# Minibinder design against a formyltransferase family protein

The target was a formyltransferase family protein from Actinomycetes, possibly a single domain of it.

Target sequence: MRIVFLGYGEIGATVLGPLAERHEVTMVVTHEPAYAGLREQHVVTLAEKLGLPFRFARRADEPQVLPVLREAAPEVLVSANWRTRLPESVLNIPTRYPVNVHDALLPAYAGFGSVNWSIRNGESRIGR

Starting binder: MIILYIPRKNREKAKELEKKMTEELGEPVEVKPDDKGPPVDPDFLEDIIEALKAVAKKKREKRQ

Here is the predicted structure of the unmutated complex.
């Protein structure tokens, strides 16, 4: 399948790798390595190693990113450890469905702007 | 805990998947169903499960 991948950190890269072996990853979006003081490069490093196209973004609905996701024409959108809220404008891009994976136990990083957008019920906003 | 948001319209089947994945991965898994769009493709779900096994392994390594 054609996949757009949104992810960050070691968990993000751990999901991306196996998917990229079996599917066509048409675009990777990750946070900058310095995002919120986390200094994680796992996803961008893997994307570079595998020759996958990628972009940096804080939010997936930024004006410079959203058209790129649409042009990638994904069948499936996979987010793994993505740190900002995914609005419906992003979740509706895939022609089949979105899939979201995150680790609810990441509160160890919450004090530096880490945000777990789906911990409550998949529809909730993080407790703003 | 690993939280998976995936198309699965039947809540009972989502709970069955939660139980199966929790046992297979050795990590608590919550499946949050979405009733919009087509059901998840079974072969793609298997690929997701394999990726999550690697995630579960990473989580255990960090606890050491």
């Amino acid at each position: 399948m054609r996949i757009v991948f949104l992810g960050y950190g070691e968990i993000g890269a751990t999901v991306l790798g196996p998917l990229a072996e079996r599917h066509e990853v048409t675009m990777v979006v990750t946070h900058e390595p310095a995002y919120a003081g986390l200094r994680e490069q796992h996803v961008v490093t893997l994307a570079e190693k595998l020759g996958l196209p990628f972009r940096f973004a804080r939010r997936a609905d930024e004006p410079q990113v959203l058209p790129v996701l649409r042009e990638a024409a994904p069948e499936v959108l996979v987010s793994a450890n993505w740190r900002t809220r995914l609005p419906e404008s992003v979740l509706n891009i895939p022609t089949r469905y979105p899939v979201n994976v995150h680790d609810a136990l990441l509160p160890a990083y919450a004090g530096f702007g880490s945000v777990n957008w789906s911990i409550r019920n998949g529809e909730s906003r993080i407790g703003r | 805990m690993i939280i998976l948001y995936i198309p699965r319209k039947n809540r009972e089947k989502a709970k069955e998947l939660e139980k199966k994945m929790t046992e297979e991965l050795g990590e608590p898994v919550e499946v949050k169903p979405d009733d919009k769009g087509p059901p998840v493709d079974p072969d793609f779900l298997e690929d997701i499960i394999e990726a999550l096994k690697a995630v579960a392994k990473k989580k255990r390594e960090k606890r050491q």

All structures and binding effects described here were computed, and none was measured.

## Step 1: threonine in place of Pro33, tyrosine in place of Lys36, lysine in place of Pro38

Versus the starting binder, the first reference, this variant was predicted to bind about equally well. Binder Tyr36, in a loop, packed against target Glu88, Leu91 and Pro98, where lysine had made no steady contact. Nearby, Lys38 traded proline's packing on target Arg96 for a backbone hydrogen bond. Position 33, in the second strand, stayed off the interface. The added contacts brought no net benefit, and the reference stood.

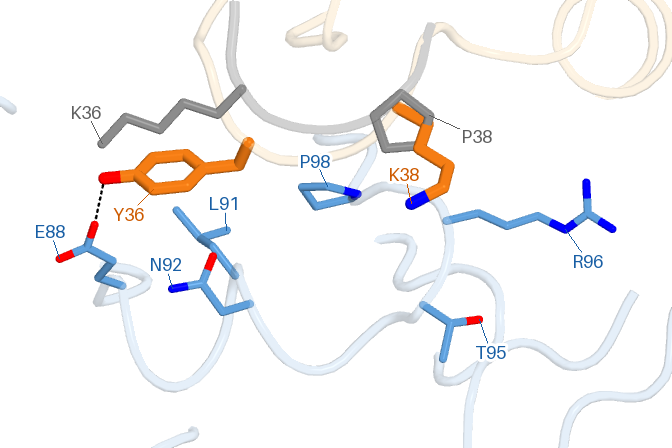
Binder Tyr36 and Lys38 with target Glu88, Leu91, Arg96 and Pro98 (old side chains gray, new ones orange, target residues blue). Dashes in these pictures mark polar contacts in a single prediction; a bond that most other predictions lack is treated as absent in the text.

## Step 2: isoleucine in place of Thr22, glutamate in place of Lys32, methionine in place of Ile48

This trio was a predicted upgrade to binding and became the reference. In the binder's second helix, Met48 kept isoleucine's contact with target Leu19 and also reached Val99, as a longer, flexible hydrophobic side chain can. Glu32, in the second strand, gave up lysine's packing on target Asn121, while position 22, in the first helix, remained out of contact. Binder Phe44 lost contact with target Ile3 and His23. Methionine's reach may have helped, but no substitution was tested alone.

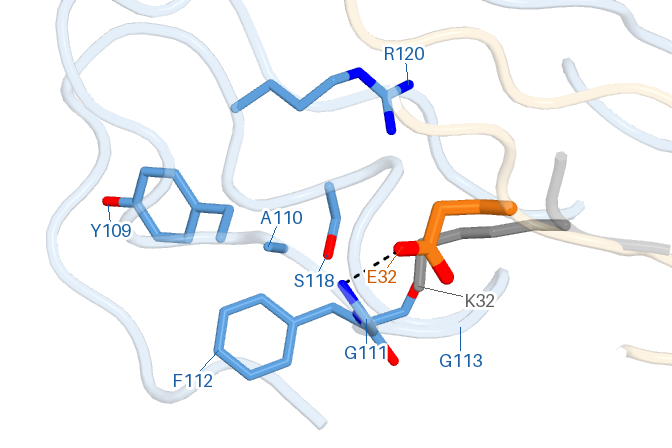
Glutamate in place of binder Lys32, with target Tyr109, Phe112 and Arg120.

## Step 3: leucine in place of Phe44

Judged against the reference, leucine conferred greatly diminished predicted binding and was discarded. Phe44, in the second helix, had packed against target Met1, Val76 and Tyr97. Leucine kept all three and added His23, so the contact partners did not explain the loss. A broad aromatic ring probably filled this largely hydrophobic site better.

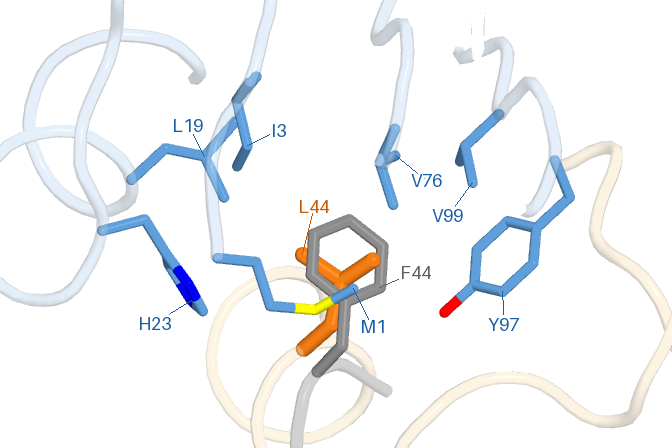
Leucine in place of binder Phe44, with target Met1, His23, Val76 and Tyr97.

## Step 4: asparagine in place of Glu30, arginine in place of Lys59, glutamate in place of Lys62

From what the model said, these substitutions likely diminished binding, and the reference stayed. Near the end of the second helix, Lys62 had formed a salt bridge with target Glu10; glutamate put a like charge there instead. Arg59 preserved the bridge to target Asp103, and position 30, in the second strand, made no steady contact either way. Repulsion was the most plausible cause, though it was not isolated.

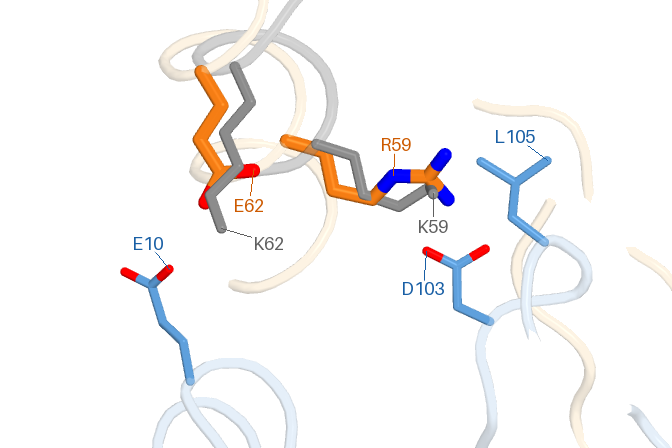
Binder Arg59 and Glu62 with target Glu10 and Asp103.

## Step 5: isoleucine in place of Met1, valine in place of Tyr5, arginine in place of Lys58

With these substitutions, predicted affinity fell sharply, and the variant, which could not be placed reliably on the target, was dropped. In the reference, binder Met1 had made backbone hydrogen bonds with target Asp103 and Ala104. Tyr5, in the first strand, had paired with target Asn100 and packed on it, His102 and Trp117, a span valine could hardly cover. Helical Lys58 had bridged to target Glu10, and arginine retained that charge. This step could not apportion the loss.

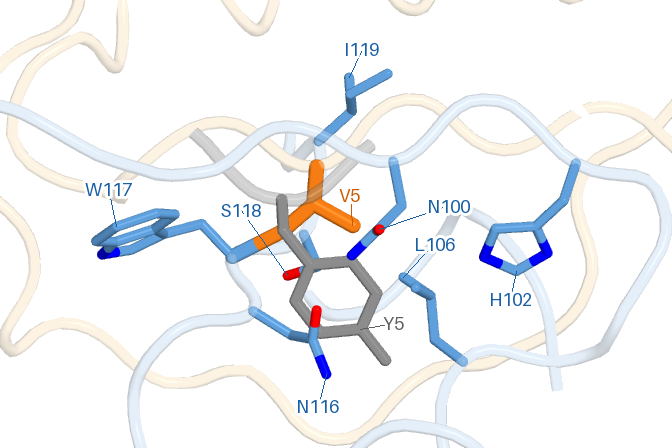
Valine in place of binder Tyr5, with target Asn100, His102 and Trp117.

## Step 6: glutamate in place of Leu4, tyrosine in place of Phe44, valine in place of Ala54

This variant was one to drop, predicted to bind far worse and lacking a dependable pose. First-strand Leu4 had only grazed target Val99, Asn100 and Val101, as helical Ala54 had target Thr14. A charge near those valines could have been costly, as could a hydroxyl in the hydrophobic site of Phe44, but neither was tested separately.

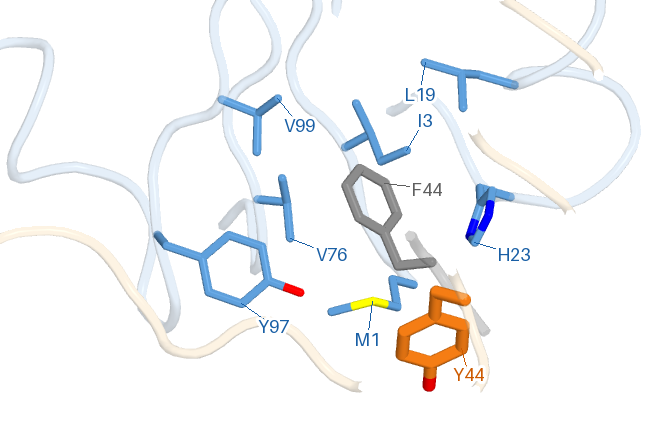
Tyrosine in place of binder Phe44, overlaid on the reference pose, with target Met1, Val76 and Tyr97.

## Step 7: glutamate in place of Tyr5, glutamine in place of Glu32, aspartate in place of Leu52

Versus the reference, this variant was probably a much weaker binder, and it was set aside with no convincing pose. Glu32 had made no steady contact, but Leu52, in the second helix, had packed on target Val101, and Tyr5 had lain against target His102 and Trp117. Putting carboxylates at two packing positions may have exacted a heavy cost in shedding water.

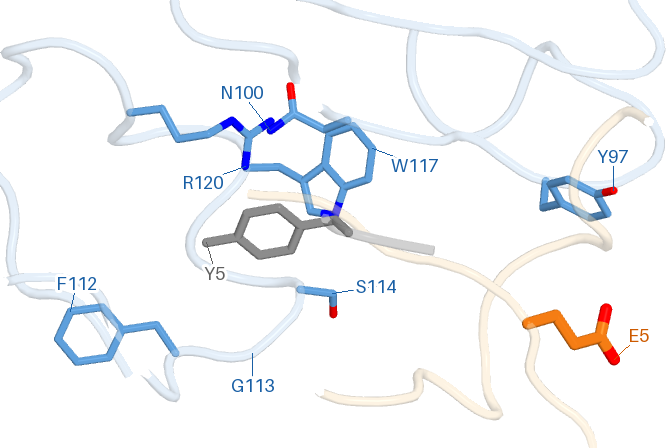
Glutamate in place of binder Tyr5, overlaid on the reference pose, with target Asn100 and Trp117.

## Step 8: alanine in place of Ile3

Alanine was a predicted downgrade to binding and was not kept. Like isoleucine, it hydrogen-bonded through the first strand's backbone to target His102 and packed against that residue. With the pairing intact, the loss probably reflected a smaller buried surface or alanine's weaker preference for strands.

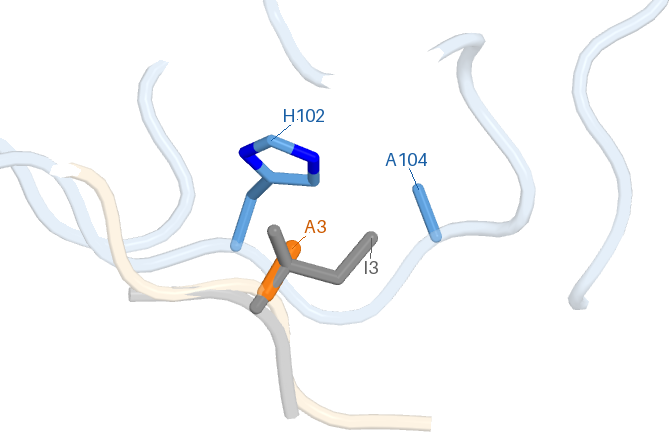
Alanine in place of binder Ile3, with target His102 and Ala104.

## Step 9: isoleucine in place of Met1

Judged against the reference, isoleucine conferred much poorer predicted binding, left the pose uncertain and was rejected. The terminal methionine's hydrogen bonds to target Asp103 and Ala104 had used its backbone, so they did not explain this sensitivity; branching close to the backbone may have disturbed them. This substitution alone could have accounted for step 5, leaving the other two there unjudged.

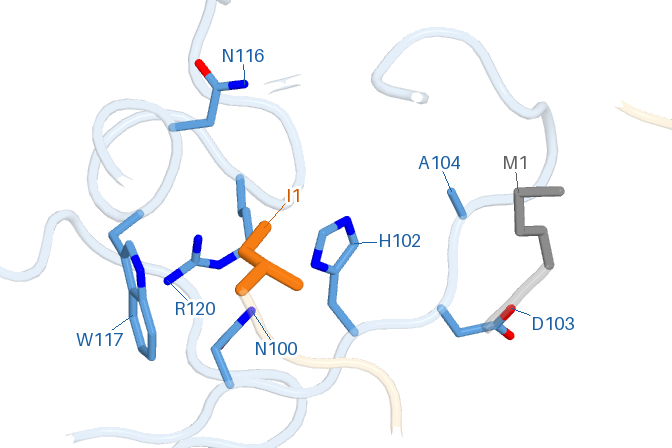
Isoleucine in place of binder Met1, overlaid on the reference pose, with target Asp103 and Ala104.

## Step 10: histidine in place of Tyr5

According to the model, histidine likely enhanced binding, and this variant became the reference. His5 kept the backbone pairing and packing with target Asn100 and added another hydrogen bond to it, while giving up tyrosine's packing on His102 and Trp117. A compact polar ring apparently suited the asparagine better than a larger one.

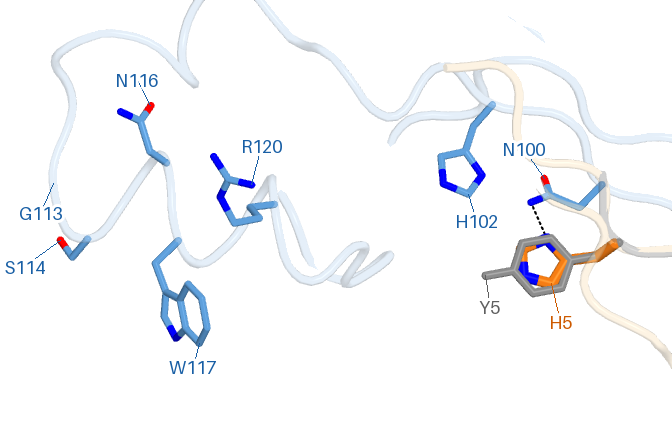
Histidine in place of binder Tyr5, with target Asn100, His102 and Trp117.

## Step 11: isoleucine in place of Glu30, tyrosine in place of Lys36, lysine in place of Pro38

With this combination, predicted affinity fell, and the reference was retained. Ile30 stayed off the target, and Tyr36 gained packing on target Leu91 and Pro98. Lys38 made a backbone hydrogen bond with target Arg96 but brought a like charge close to it. Elsewhere, binder His5 switched its extra hydrogen bond from target Asn100 to His102, and binder Val55 lost target Ile11. Any of these shifts could have outweighed the new packing.

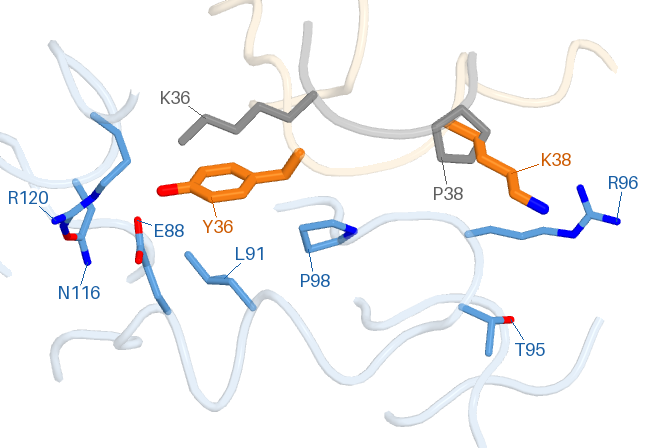
Binder Tyr36 and Lys38 with target Leu91, Arg96 and Pro98.

## Step 12: asparagine in place of Phe44, threonine in place of Val55, arginine in place of Lys59

This variant was a discard, expected to bind far worse, with no trustworthy placement. Two hydrophobic residues of the second helix had turned polar: Phe44, which had packed on target Met1, Val76 and Tyr97, and Val55, which had packed on target Ile11 and Thr14. Arg59 kept the charge facing target Asp103. Given step 3, losing the ring was the leading suspect.

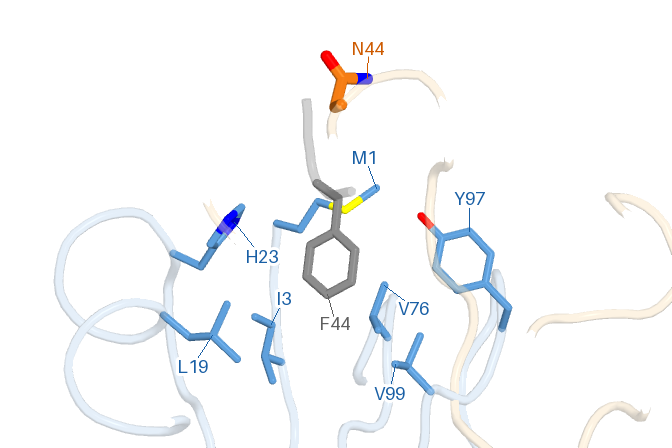
Asparagine in place of binder Phe44, overlaid on the reference pose, with target Met1, Val76 and Tyr97.

## Step 13: valine in place of Ala14, isoleucine in place of Glu30, tyrosine in place of Lys36

Versus the reference, this variant was probably an equally good binder, and it was not adopted. Val14, in the first helix, and Ile30 made no steady target contact. Tyr36 packed on target Glu88, Leu91 and Pro98 and hydrogen-bonded to Glu88, yet the richer contact again yielded no net gain.

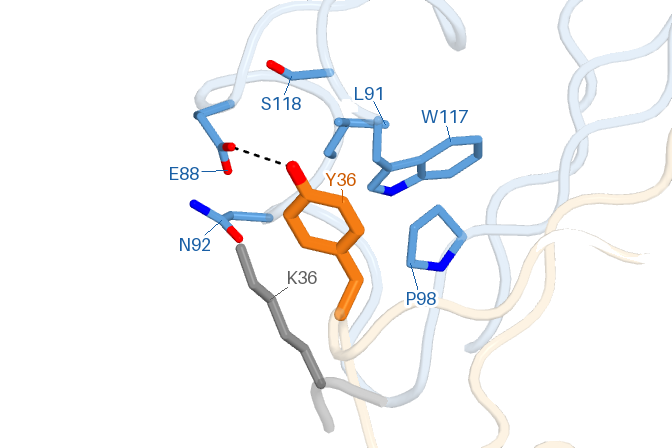
Tyrosine in place of binder Lys36, with target Glu88, Leu91 and Pro98.

## Step 14: serine in place of Ile2, alanine in place of Leu4, lysine in place of Pro38

This set was a large predicted downgrade, gave no reliable pose and was abandoned. Ile2 and Leu4 had only brushed the target strand spanning Val99 to His102, while Pro38 had packed on target Arg96. Such light contacts explained little. Shrinking two hydrophobic residues may instead have destabilized the binder's first strand.

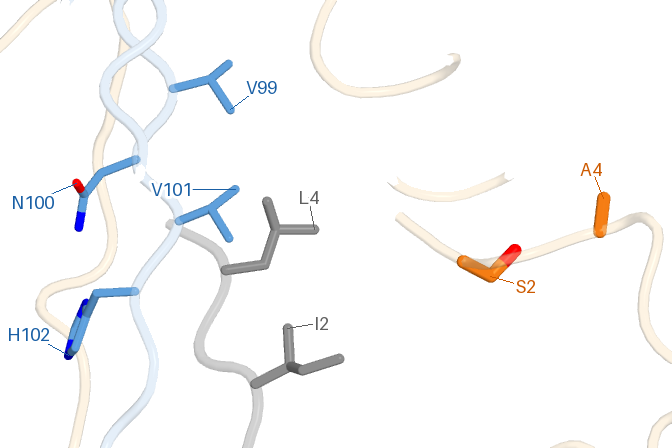
Binder Ser2 and Ala4, overlaid on the reference pose, with target Val99 through His102.

## Step 15: isoleucine in place of Asp34, lysine in place of Pro38, leucine in place of Ala54

Judged against the reference, these substitutions conferred improved predicted binding and were carried forward. Second-strand Ile34 packed on target Pro98, which aspartate had scarcely reached. Helical Leu54 packed on target Pro18, whereas alanine had only skimmed Thr14. Lys38 both packed on and backbone-bonded to target Arg96. The unchanged binder Lys36 gained a salt bridge with target Glu88 and packing on Leu91, although binder Met48 lost target Val99. Covering two nonpolar proline rings plausibly helped, but the credit belonged to the set.

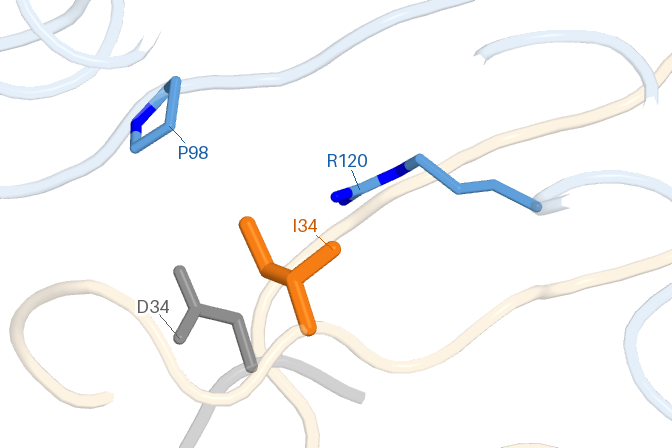
Isoleucine in place of binder Asp34, with target Pro98.

## Step 16: threonine in place of Pro33, tyrosine in place of Lys36, alanine in place of Pro39

The model indicated that these substitutions likely diminished binding, so the reference held. Tyr36 packed on target Glu88, Leu91, Asn92 and Pro98 but forfeited lysine's salt bridge to Glu88 and hydrogen bond to Asn92. Thr33 made no steady contact, and loop position 39 remained marginal. Binder Ile6 also lost target Val99, and binder Asp41 lost target Met1. The missing polar bonds, or looser geometry without two prolines, could have been responsible.

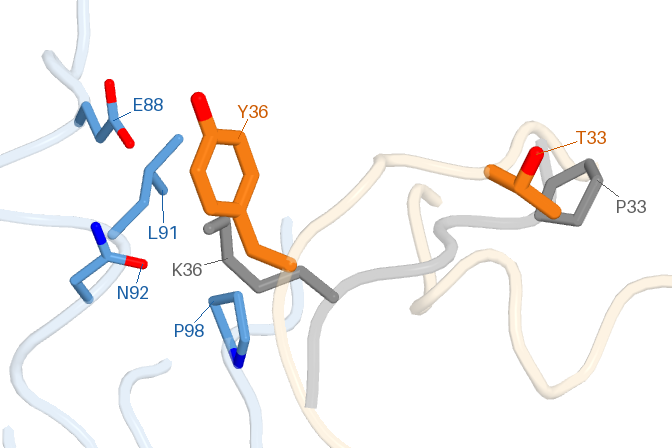
Binder Thr33 and Tyr36 with target Glu88, Leu91, Asn92 and Pro98.

## The final design and what the target wants

The best design came from step 15 and carried His5, Ile22, Glu32, Ile34, Lys38, Met48 and Leu54. It was predicted to bind far better than the starting binder, with a confidently modelled interface.

Final binder: MIILHIPRKNREKAKELEKKMIEELGEPVEVEPIDKGKPVDPDFLEDMIEALKLVAKKKREKRQ

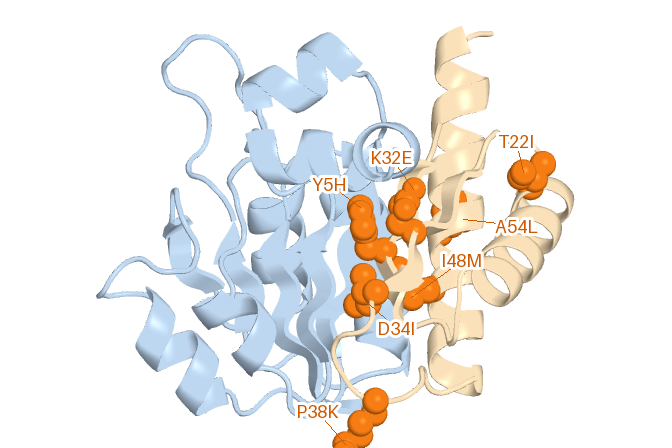
The final complex, with the target pale blue, the binder pale orange and side chains that differ from the start as orange spheres.

The predictions favored a binder strand paired through positions 1, 3 and 5 with target Ala104, His102 and Asn100. Single substitutions supported methionine over isoleucine at 1, isoleucine over alanine at 3 and histidine over tyrosine at 5.

Along the second helix, they favored phenylalanine at 44, against target Met1, Val76, Val78 and Tyr97. The best design also used hydrophobic side chains at 48, 51, 52, 54 and 55 to cover target Ile11, Thr14, Pro18, Leu19 and Val101, and at 34 to cover Pro98. Complementary charges lined the edges: binder Lys36 met target Glu88, Asp41 met Arg96, Asp47 met Arg22, Lys58 and Lys62 met Glu10, and Lys59 met Asp103.

The predictions argued most firmly against leucine at 44 and isoleucine at 1. On evidence from combined substitutions only, they also disfavored polar or charged residues at the hydrophobic packing positions, small side chains at 2 and 4, and an acid facing target Glu10. Tyrosine at 36 offered a broad packing surface but never appeared in a variant with better predicted binding.